A binder for this site on the MoaF-like domain-containing protein from Collimonas had to meet two kinds of chemistry at once: aliphatic and aromatic side chains, spread over strands and loops, lay alongside charged groups that are costly to strip of water. A helical minibinder of 71 residues was mutated against this surface, with each trial made from, and compared with, the best design so far. All structures and outcomes were computed, with each verdict resting on the score of a predicted interface and not on an experiment.

Target sequence: MQASAQEAAQTMAPAAVSDSAVGPSAADFPAAGKAVEVVFGDAIIDLNFRDLNTLSIYCRSGIFKGITETVQYTAVKIRPQVYMVYWHEPDSKLNVVHVEDFEHGTVHTNVAYPDGKFVHFKGSIKIVGNAK

Starting binder sequence: MTPEERAELMERLGKLEEALPLLIVKIEAKIRRIRREGGGEAGAREEARLQAQLREAKRALRETRAEIAAN

Predicted complex (target, then binder):
């Protein structure tokens, strides 16, 4: 019991360590090394999965236009073509969980605030090329 | 305004009221990082763009909430 609590405390070390860095992404993540487009209403967002752990995010349009972020992500296979992808944003302190369904081209984005506020958006997703 | 048009308006306002605080948090975080890191002229120009975007986002949130309250 105490060893588990100490391990949890160690994985919650400041900014350099987050829940998104707990383990490696699934080696078969179809978006690894790929450029992915996500659309939420008028917001078009480029997700560049540079490798199995680094994600660069850029919003091309809509109210988030120009917002960019580079994070450490983890992709967990739920089933073929469906992955739970999550990361911590060090500067904003937001925690983000995607459910990325490449079979049906849907994505659910869930954002948790440090104070417990929680928002959800549903959008479309597709792989559009190699990561830039 | 028809009932259908009002319902669509309230849905759009609700989505915007959820998205704007998220945008504000992200813009504020970027400004803090630029101020910490410095960046010379490029950093000053980027902060100016973000400050303008921040002002517009805050105005939009205030207006969105007022519109929701009026209905």
């Amino acid at each position: 019991m105490q060893a588990s609590a100490q391990e949890a405390a160690q994985t919650m070390a400041p900014a350099a360590v987050s829940d998104s860095a707990v383990g490696p992404s699934a080696a078969d993540f179809p978006a690894a090394g790929k450029a992915v487009e996500v659309v939420f209403g008028d917001a078009i967002i480029d997700l560049n999965f540079r490798d199995l752990n680094t994600l660069s995010i850029y919003c091309r349009s809509g109210i988030f236009k120009g917002i960019t972020e580079t994070v450490q992500y983890t992709a967990v296979k739920i089933r073929p073509q469906v992955y739970m992808v999550y990361w911590h944003e060090p500067d904003s302190k937001l925690n983000v969980v995607h459910v990325e369904d490449f079979e049906h081209g849907t994505v659910h984005t869930n954002v948790a605030y440090p104070d417990g506020k929680f928002v959800h958006f549903k959008g479309s997703i597709k792989i559009v090329g190699n990561a830039k | 305004m028809t009932p259908e048009e009002r319902a669509e308006l309230m849905e759009r306002l609700g989505k915007l009221e959820e998205a704007l605080p998220l945008l504000i948090v992200k813009i504020e975080a970027k400004i803090r990082r630029i101020r910490r890191e410095g960046g010379g002229e490029a950093g000053a120009r980027e902060e100016a763009r973000l400050q303008a975007q921040l002002r517009e986002a805050k105005r939009a949130l205030r207006e969105t909430r007022a519109e929701i309250a009026a209905n």

In trial 1, binder Leu22 to His, in helix 1, underperformed the starting design in silico by a wide margin. Leucine had rested against target Phe64, Val111 and Tyr113, with a backbone hydrogen bond to Tyr113. The variant could not be placed reliably, which suggested that a polar imidazole was poorly suited to this hydrophobic patch.

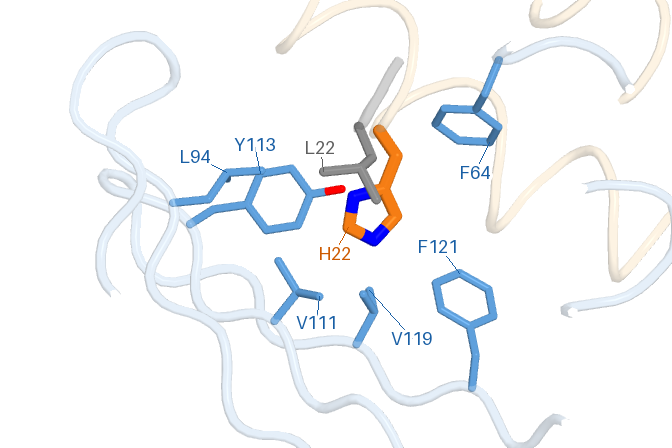
Binder Leu22 to His is shown near target Phe64, Val111 and Tyr113, with the old side chain gray, the new one orange and target residues blue. Dashes in these pictures mark polar contacts in a single prediction; only those that persist from model to model count as bonds in the text.

Trial 2 changed binder Lys26 to Val, in helix 1, and was computed to be favorable. A salt bridge to target Glu89 and packing against Leu94 gave way to contact with Ile67, while binder Ala19 left target Phe64. A compact nonpolar group apparently suited this position better than a long charged one, even at the cost of an ion pair. Val26 was carried forward.

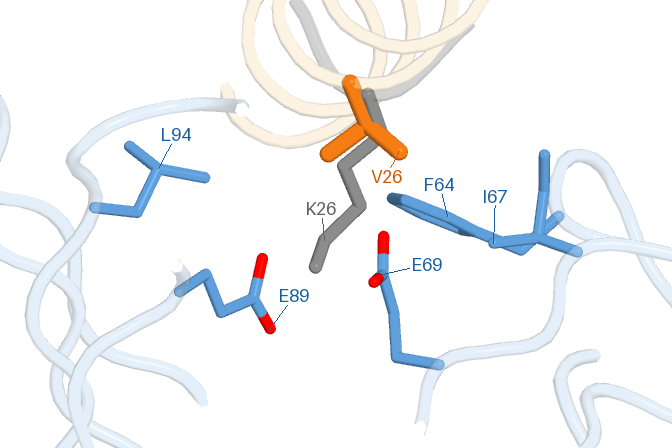
Binder Lys26 to Val is shown with target Ile67, Glu89 and Leu94.

Binder Lys30 to Glu, in trial 3, was far inferior by the score. This helix 1 lysine had lain along a target strand, touching Ile67, hydrogen bonding to the Thr68 backbone and forming a salt bridge with Glu69. No dependable binding geometry emerged for the variant, plausibly because glutamate would repel Glu69 and could not donate the hydrogen bond.

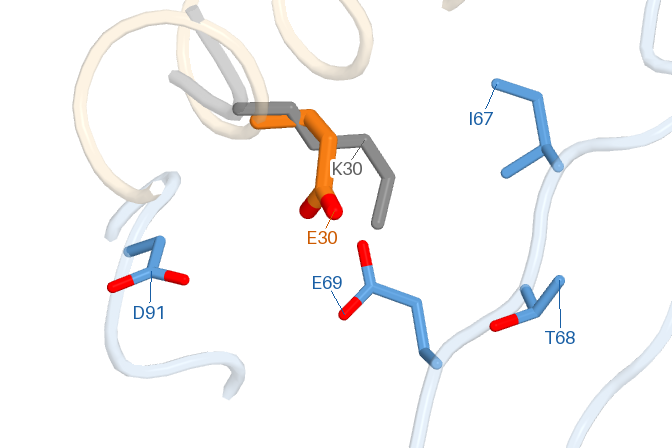
Binder Lys30 to Glu is overlaid on the earlier design's pose, beside target Ile67, Thr68 and Glu69.

In trial 4, binder Pro21 to Tyr outperformed the best design so far in silico and was retained. Proline had only grazed target Tyr113, whereas tyrosine lay against both Tyr113 and Lys117. Binder Lys15 gained a hydrogen bond to the target His120 backbone, and binder Glu18 and Ala19 met target Val119 and Phe64, respectively. Binder Leu16 lost target Ile63, and binder Leu22 lost target Leu94 and its backbone hydrogen bond to Tyr113. Both the added aromatic surface and the removal of a proline from helix 1 may have helped.

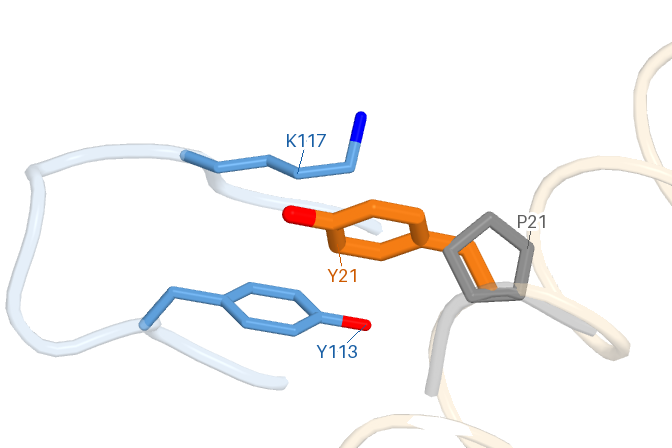
Binder Pro21 to Tyr is shown with target Tyr113 and Lys117.

Trial 5, binder Leu22 to Val, was computed to be unfavorable. Valine kept target Phe64, reached Phe121 and restored the backbone hydrogen bond to Tyr113, while binder Val25 gained target Leu94. However, position 22 no longer packed against target Val111 or Tyr113, suggesting that leucine's longer reach mattered more than these gains.

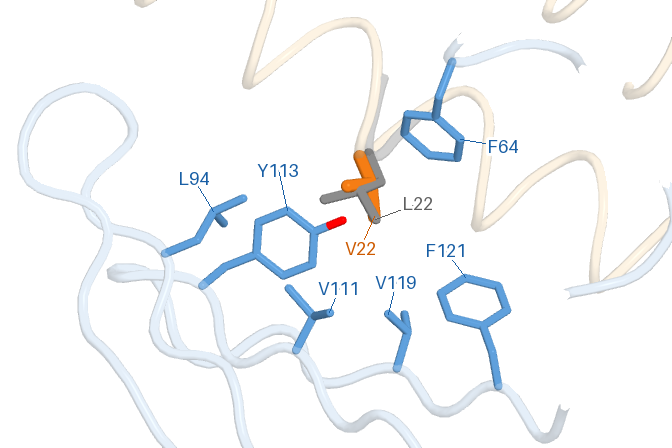
Binder Leu22 to Val is shown among target Phe64, Val111, Tyr113 and Phe121.

With binder Lys30 to Asp, trial 6 underperformed severely in silico. Lysine had engaged target Ile67, Thr68 and Glu69, but the variant's placement was too uncertain to assign contacts. As with glutamate, an acidic group facing target Glu69 was the likely difficulty.

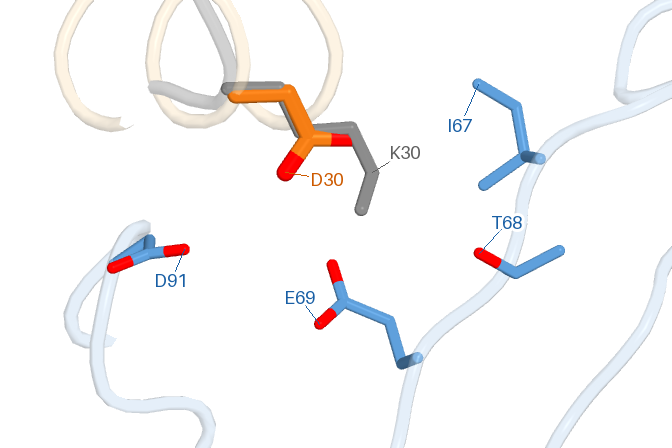
Binder Lys30 to Asp is overlaid on the earlier design's pose, beside target Ile67, Thr68 and Glu69.

Binder Leu23 to Met, in helix 1, left the score essentially unchanged in trial 7 and was not adopted. Methionine kept leucine's contacts with target Phe64 and Ile67 but lost Ile63. Target Phe64 exchanged binder Ala19 and Leu22 for Leu20, Ile27 and Ala57, and binder Leu20 left target Ile63. These hydrophobic gains and losses appeared to cancel.

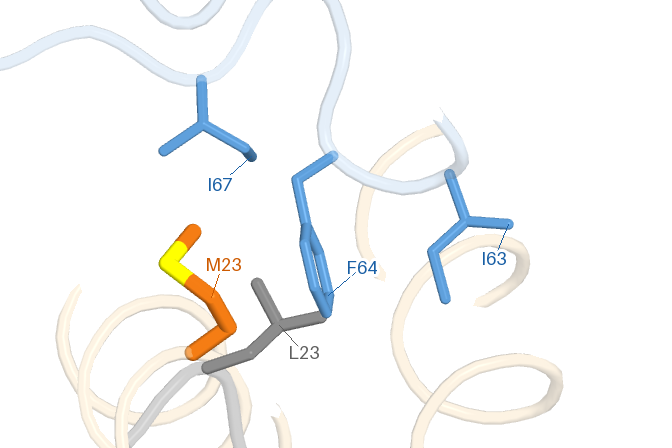
Binder Leu23 to Met is shown with target Ile63, Phe64 and Ile67.

In trial 8, binder Leu23 to Gly was superior by the score and was carried forward. Leucine had contacted target Ile63, Phe64 and Ile67, whereas glycine merely brushed Phe64. Binder Leu20 moved from target Ile63 to Phe64, and binder Ile27 gained target Phe64 and Ile67, although binder Ala19 and Leu22 lost Phe64. Glycine usually destabilizes a helix, but here it may have left room for the target ring to settle among neighboring side chains. Methionine had produced a similar rearrangement without benefit, so the contacts explained the result only in part.

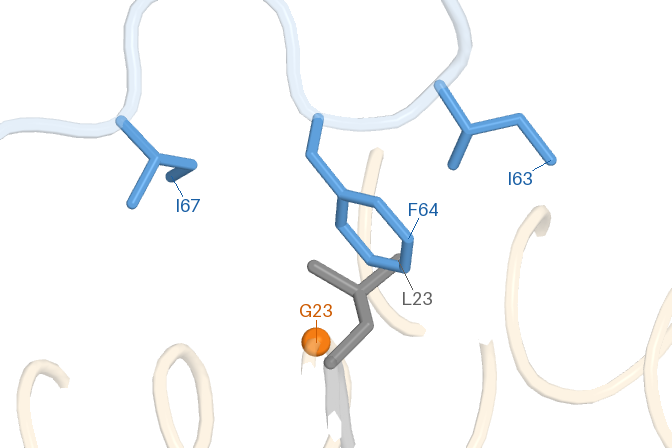
Binder Leu23 to Gly is shown with target Ile63, Phe64 and Ile67.

Trial 9 changed binder Leu50 to Val, in helix 2, and underperformed in silico. Valine packed against target Ile67, which leucine had scarcely reached, but binder Lys30 lost its hydrogen bond to the target Thr68 backbone and its salt bridge with Glu69. The local gain probably failed to offset those polar losses.

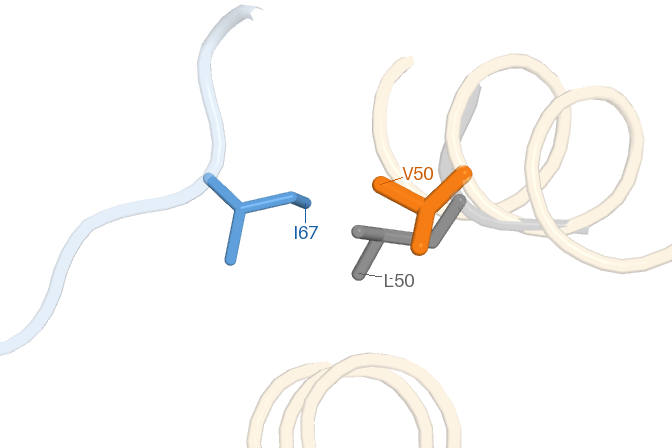
Binder Leu50 to Val is shown beside target Ile67.

The mutation in trial 10, binder Lys30 to Arg, was computed to be unfavorable. Lysine's interactions with target Ile67, Thr68 and Glu69 dwindled to a glancing contact with Thr68. Positive charge alone thus seemed insufficient, perhaps because the broad guanidinium group could not fit where lysine's amine had.

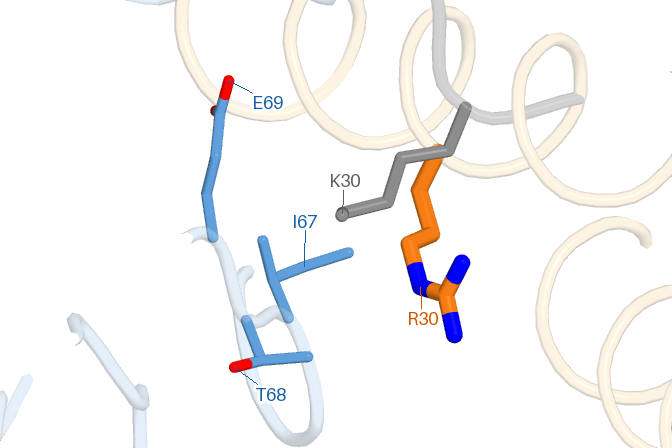
Binder Lys30 to Arg is shown with target Ile67, Thr68 and Glu69.

Binder Val26 to Met proved inferior by the score in trial 11. In the best design so far, valine made only marginal contact with target Ile67, Glu69, Glu89 and Leu94, and methionine packed more fully against Ile67. That change did not account for the decline, although the results for methionine and lysine together suggested a preference for a short side chain.

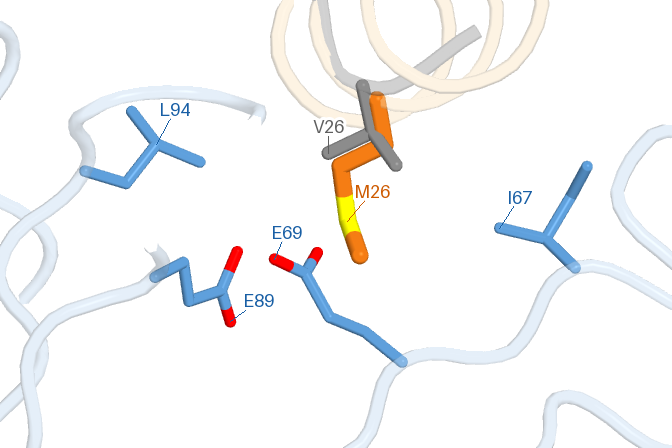
Binder Val26 to Met is shown among target Ile67, Glu69, Glu89 and Leu94.

In trial 12, binder Ala57 to Leu, in helix 2, underperformed in silico. Alanine had touched target Phe64, whereas leucine met Ile63. Binder Leu20 also switched from Phe64 to Ile63, binder Ile27 lost Phe64, and binder Glu56 lost Ile63. The added bulk seemed to dismantle the packing around the target's phenyl ring.

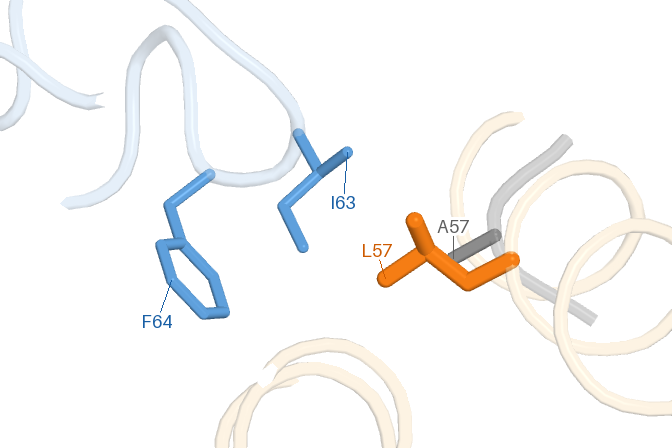
Binder Ala57 to Leu is shown with target Ile63 and Phe64.

Trial 13, binder Leu22 to Met, was computed to be neutral, and leucine stayed. Both residues lay against target Val111 and Tyr113. Taken with histidine and valine, this pointed to a need for a nonpolar side chain long enough to reach that pair.

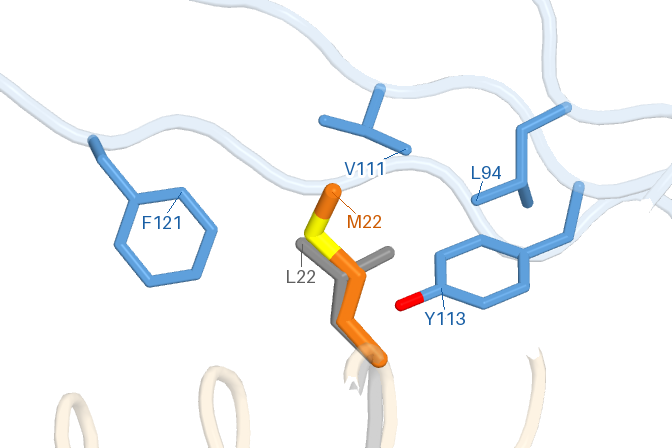
Binder Leu22 to Met is shown with target Leu94, Val111, Tyr113 and Phe121.

Binder Glu56 to Ile, in helix 2, scored on a par with the best design so far in trial 14 and was not kept. Either side chain contacted target Ile63, so glutamate's methylene groups may already have supplied enough nonpolar surface.

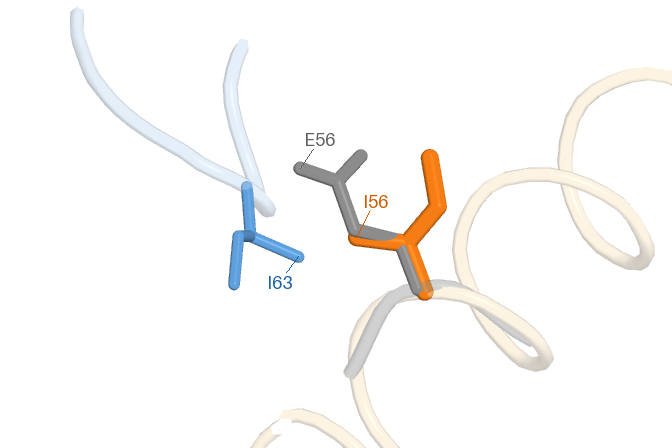
Binder Glu56 to Ile is shown beside target Ile63.

In trial 15, binder Gly23 to Ile was computed to be strongly unfavorable. Isoleucine packed against target Phe64 and Ile67 where glycine had made almost no contact, and binder Leu22 regained Phe64. However, binder Leu20 shifted from Phe64 to Ile63, binder Ile27 lost Phe64, and binder Gln53 lost its hydrogen bond to the target Ile63 backbone. A rigid, beta-branched group probably crowded this target loop away from its other partners.

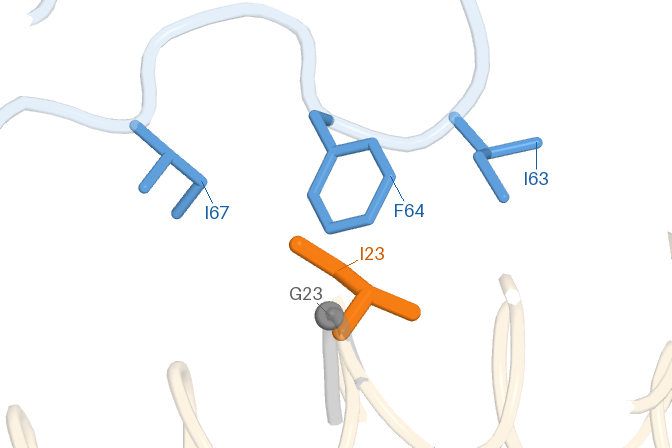
Binder Gly23 to Ile is shown with target Ile63, Phe64 and Ile67.

Trial 16 changed binder Leu20 to Phe, in helix 1, and made no appreciable difference in silico, so leucine remained. Phenylalanine preserved the contact with target Phe64 and added Ile63, suggesting that extra coverage of Ile63 was worth little.

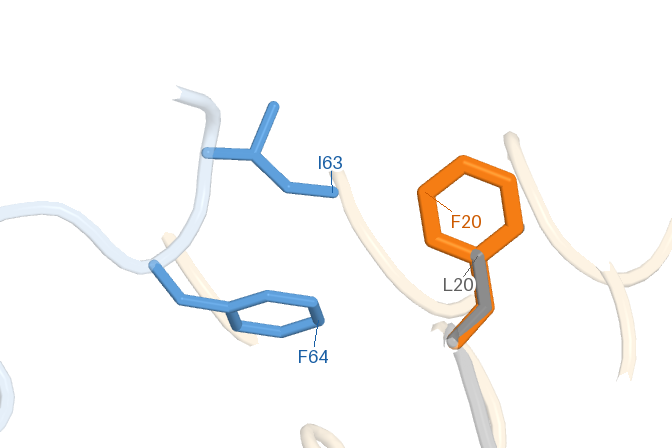
Binder Leu20 to Phe is shown with target Ile63 and Phe64.

The best design overall came from trial 8 and combined Pro21 to Tyr, Leu23 to Gly and Lys26 to Val. It was far superior to the start by the score, and its interface was predicted with confidence.

Final binder sequence: MTPEERAELMERLGKLEEALYLGIVVIEAKIRRIRREGGGEAGAREEARLQAQLREAKRALRETRAEIAAN

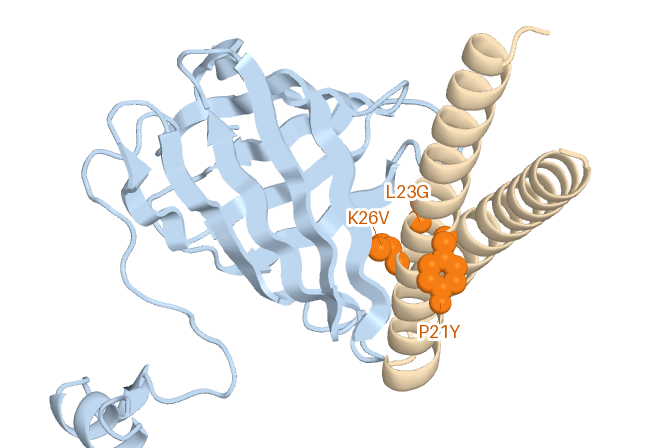
The whole final complex is shown with the target pale blue, the binder pale orange and the side chains that differ from the start as orange spheres.

The predictions favored a binder that covered the target's nonpolar groups without crowding them. Around target Tyr113, this meant tyrosine at binder position 21 and leucine or methionine at position 22, which also reached target Val111. Around target Phe64 and Ile67, it meant small residues at binder Gly23, Val26 and Ala57, with Leu20 and Ile27 supplying hydrophobic bulk. Position 20 also tolerated phenylalanine, and position 56 isoleucine. Along target Thr68 and Glu69, lysine was preferred at binder position 30 over every alternative tried. Salt bridges from binder Arg33 and Arg36 to target Asp91, and hydrogen bonds from binder Lys15 and Gln53 to the target backbone, also featured in the modelled interface, though these positions were never mutated. The predictions weighed most heavily against acids at binder position 30, histidine at 22 and isoleucine at 23, and also disfavored valine at 22 or 50, long side chains at 26, arginine at 30 and leucine at 57.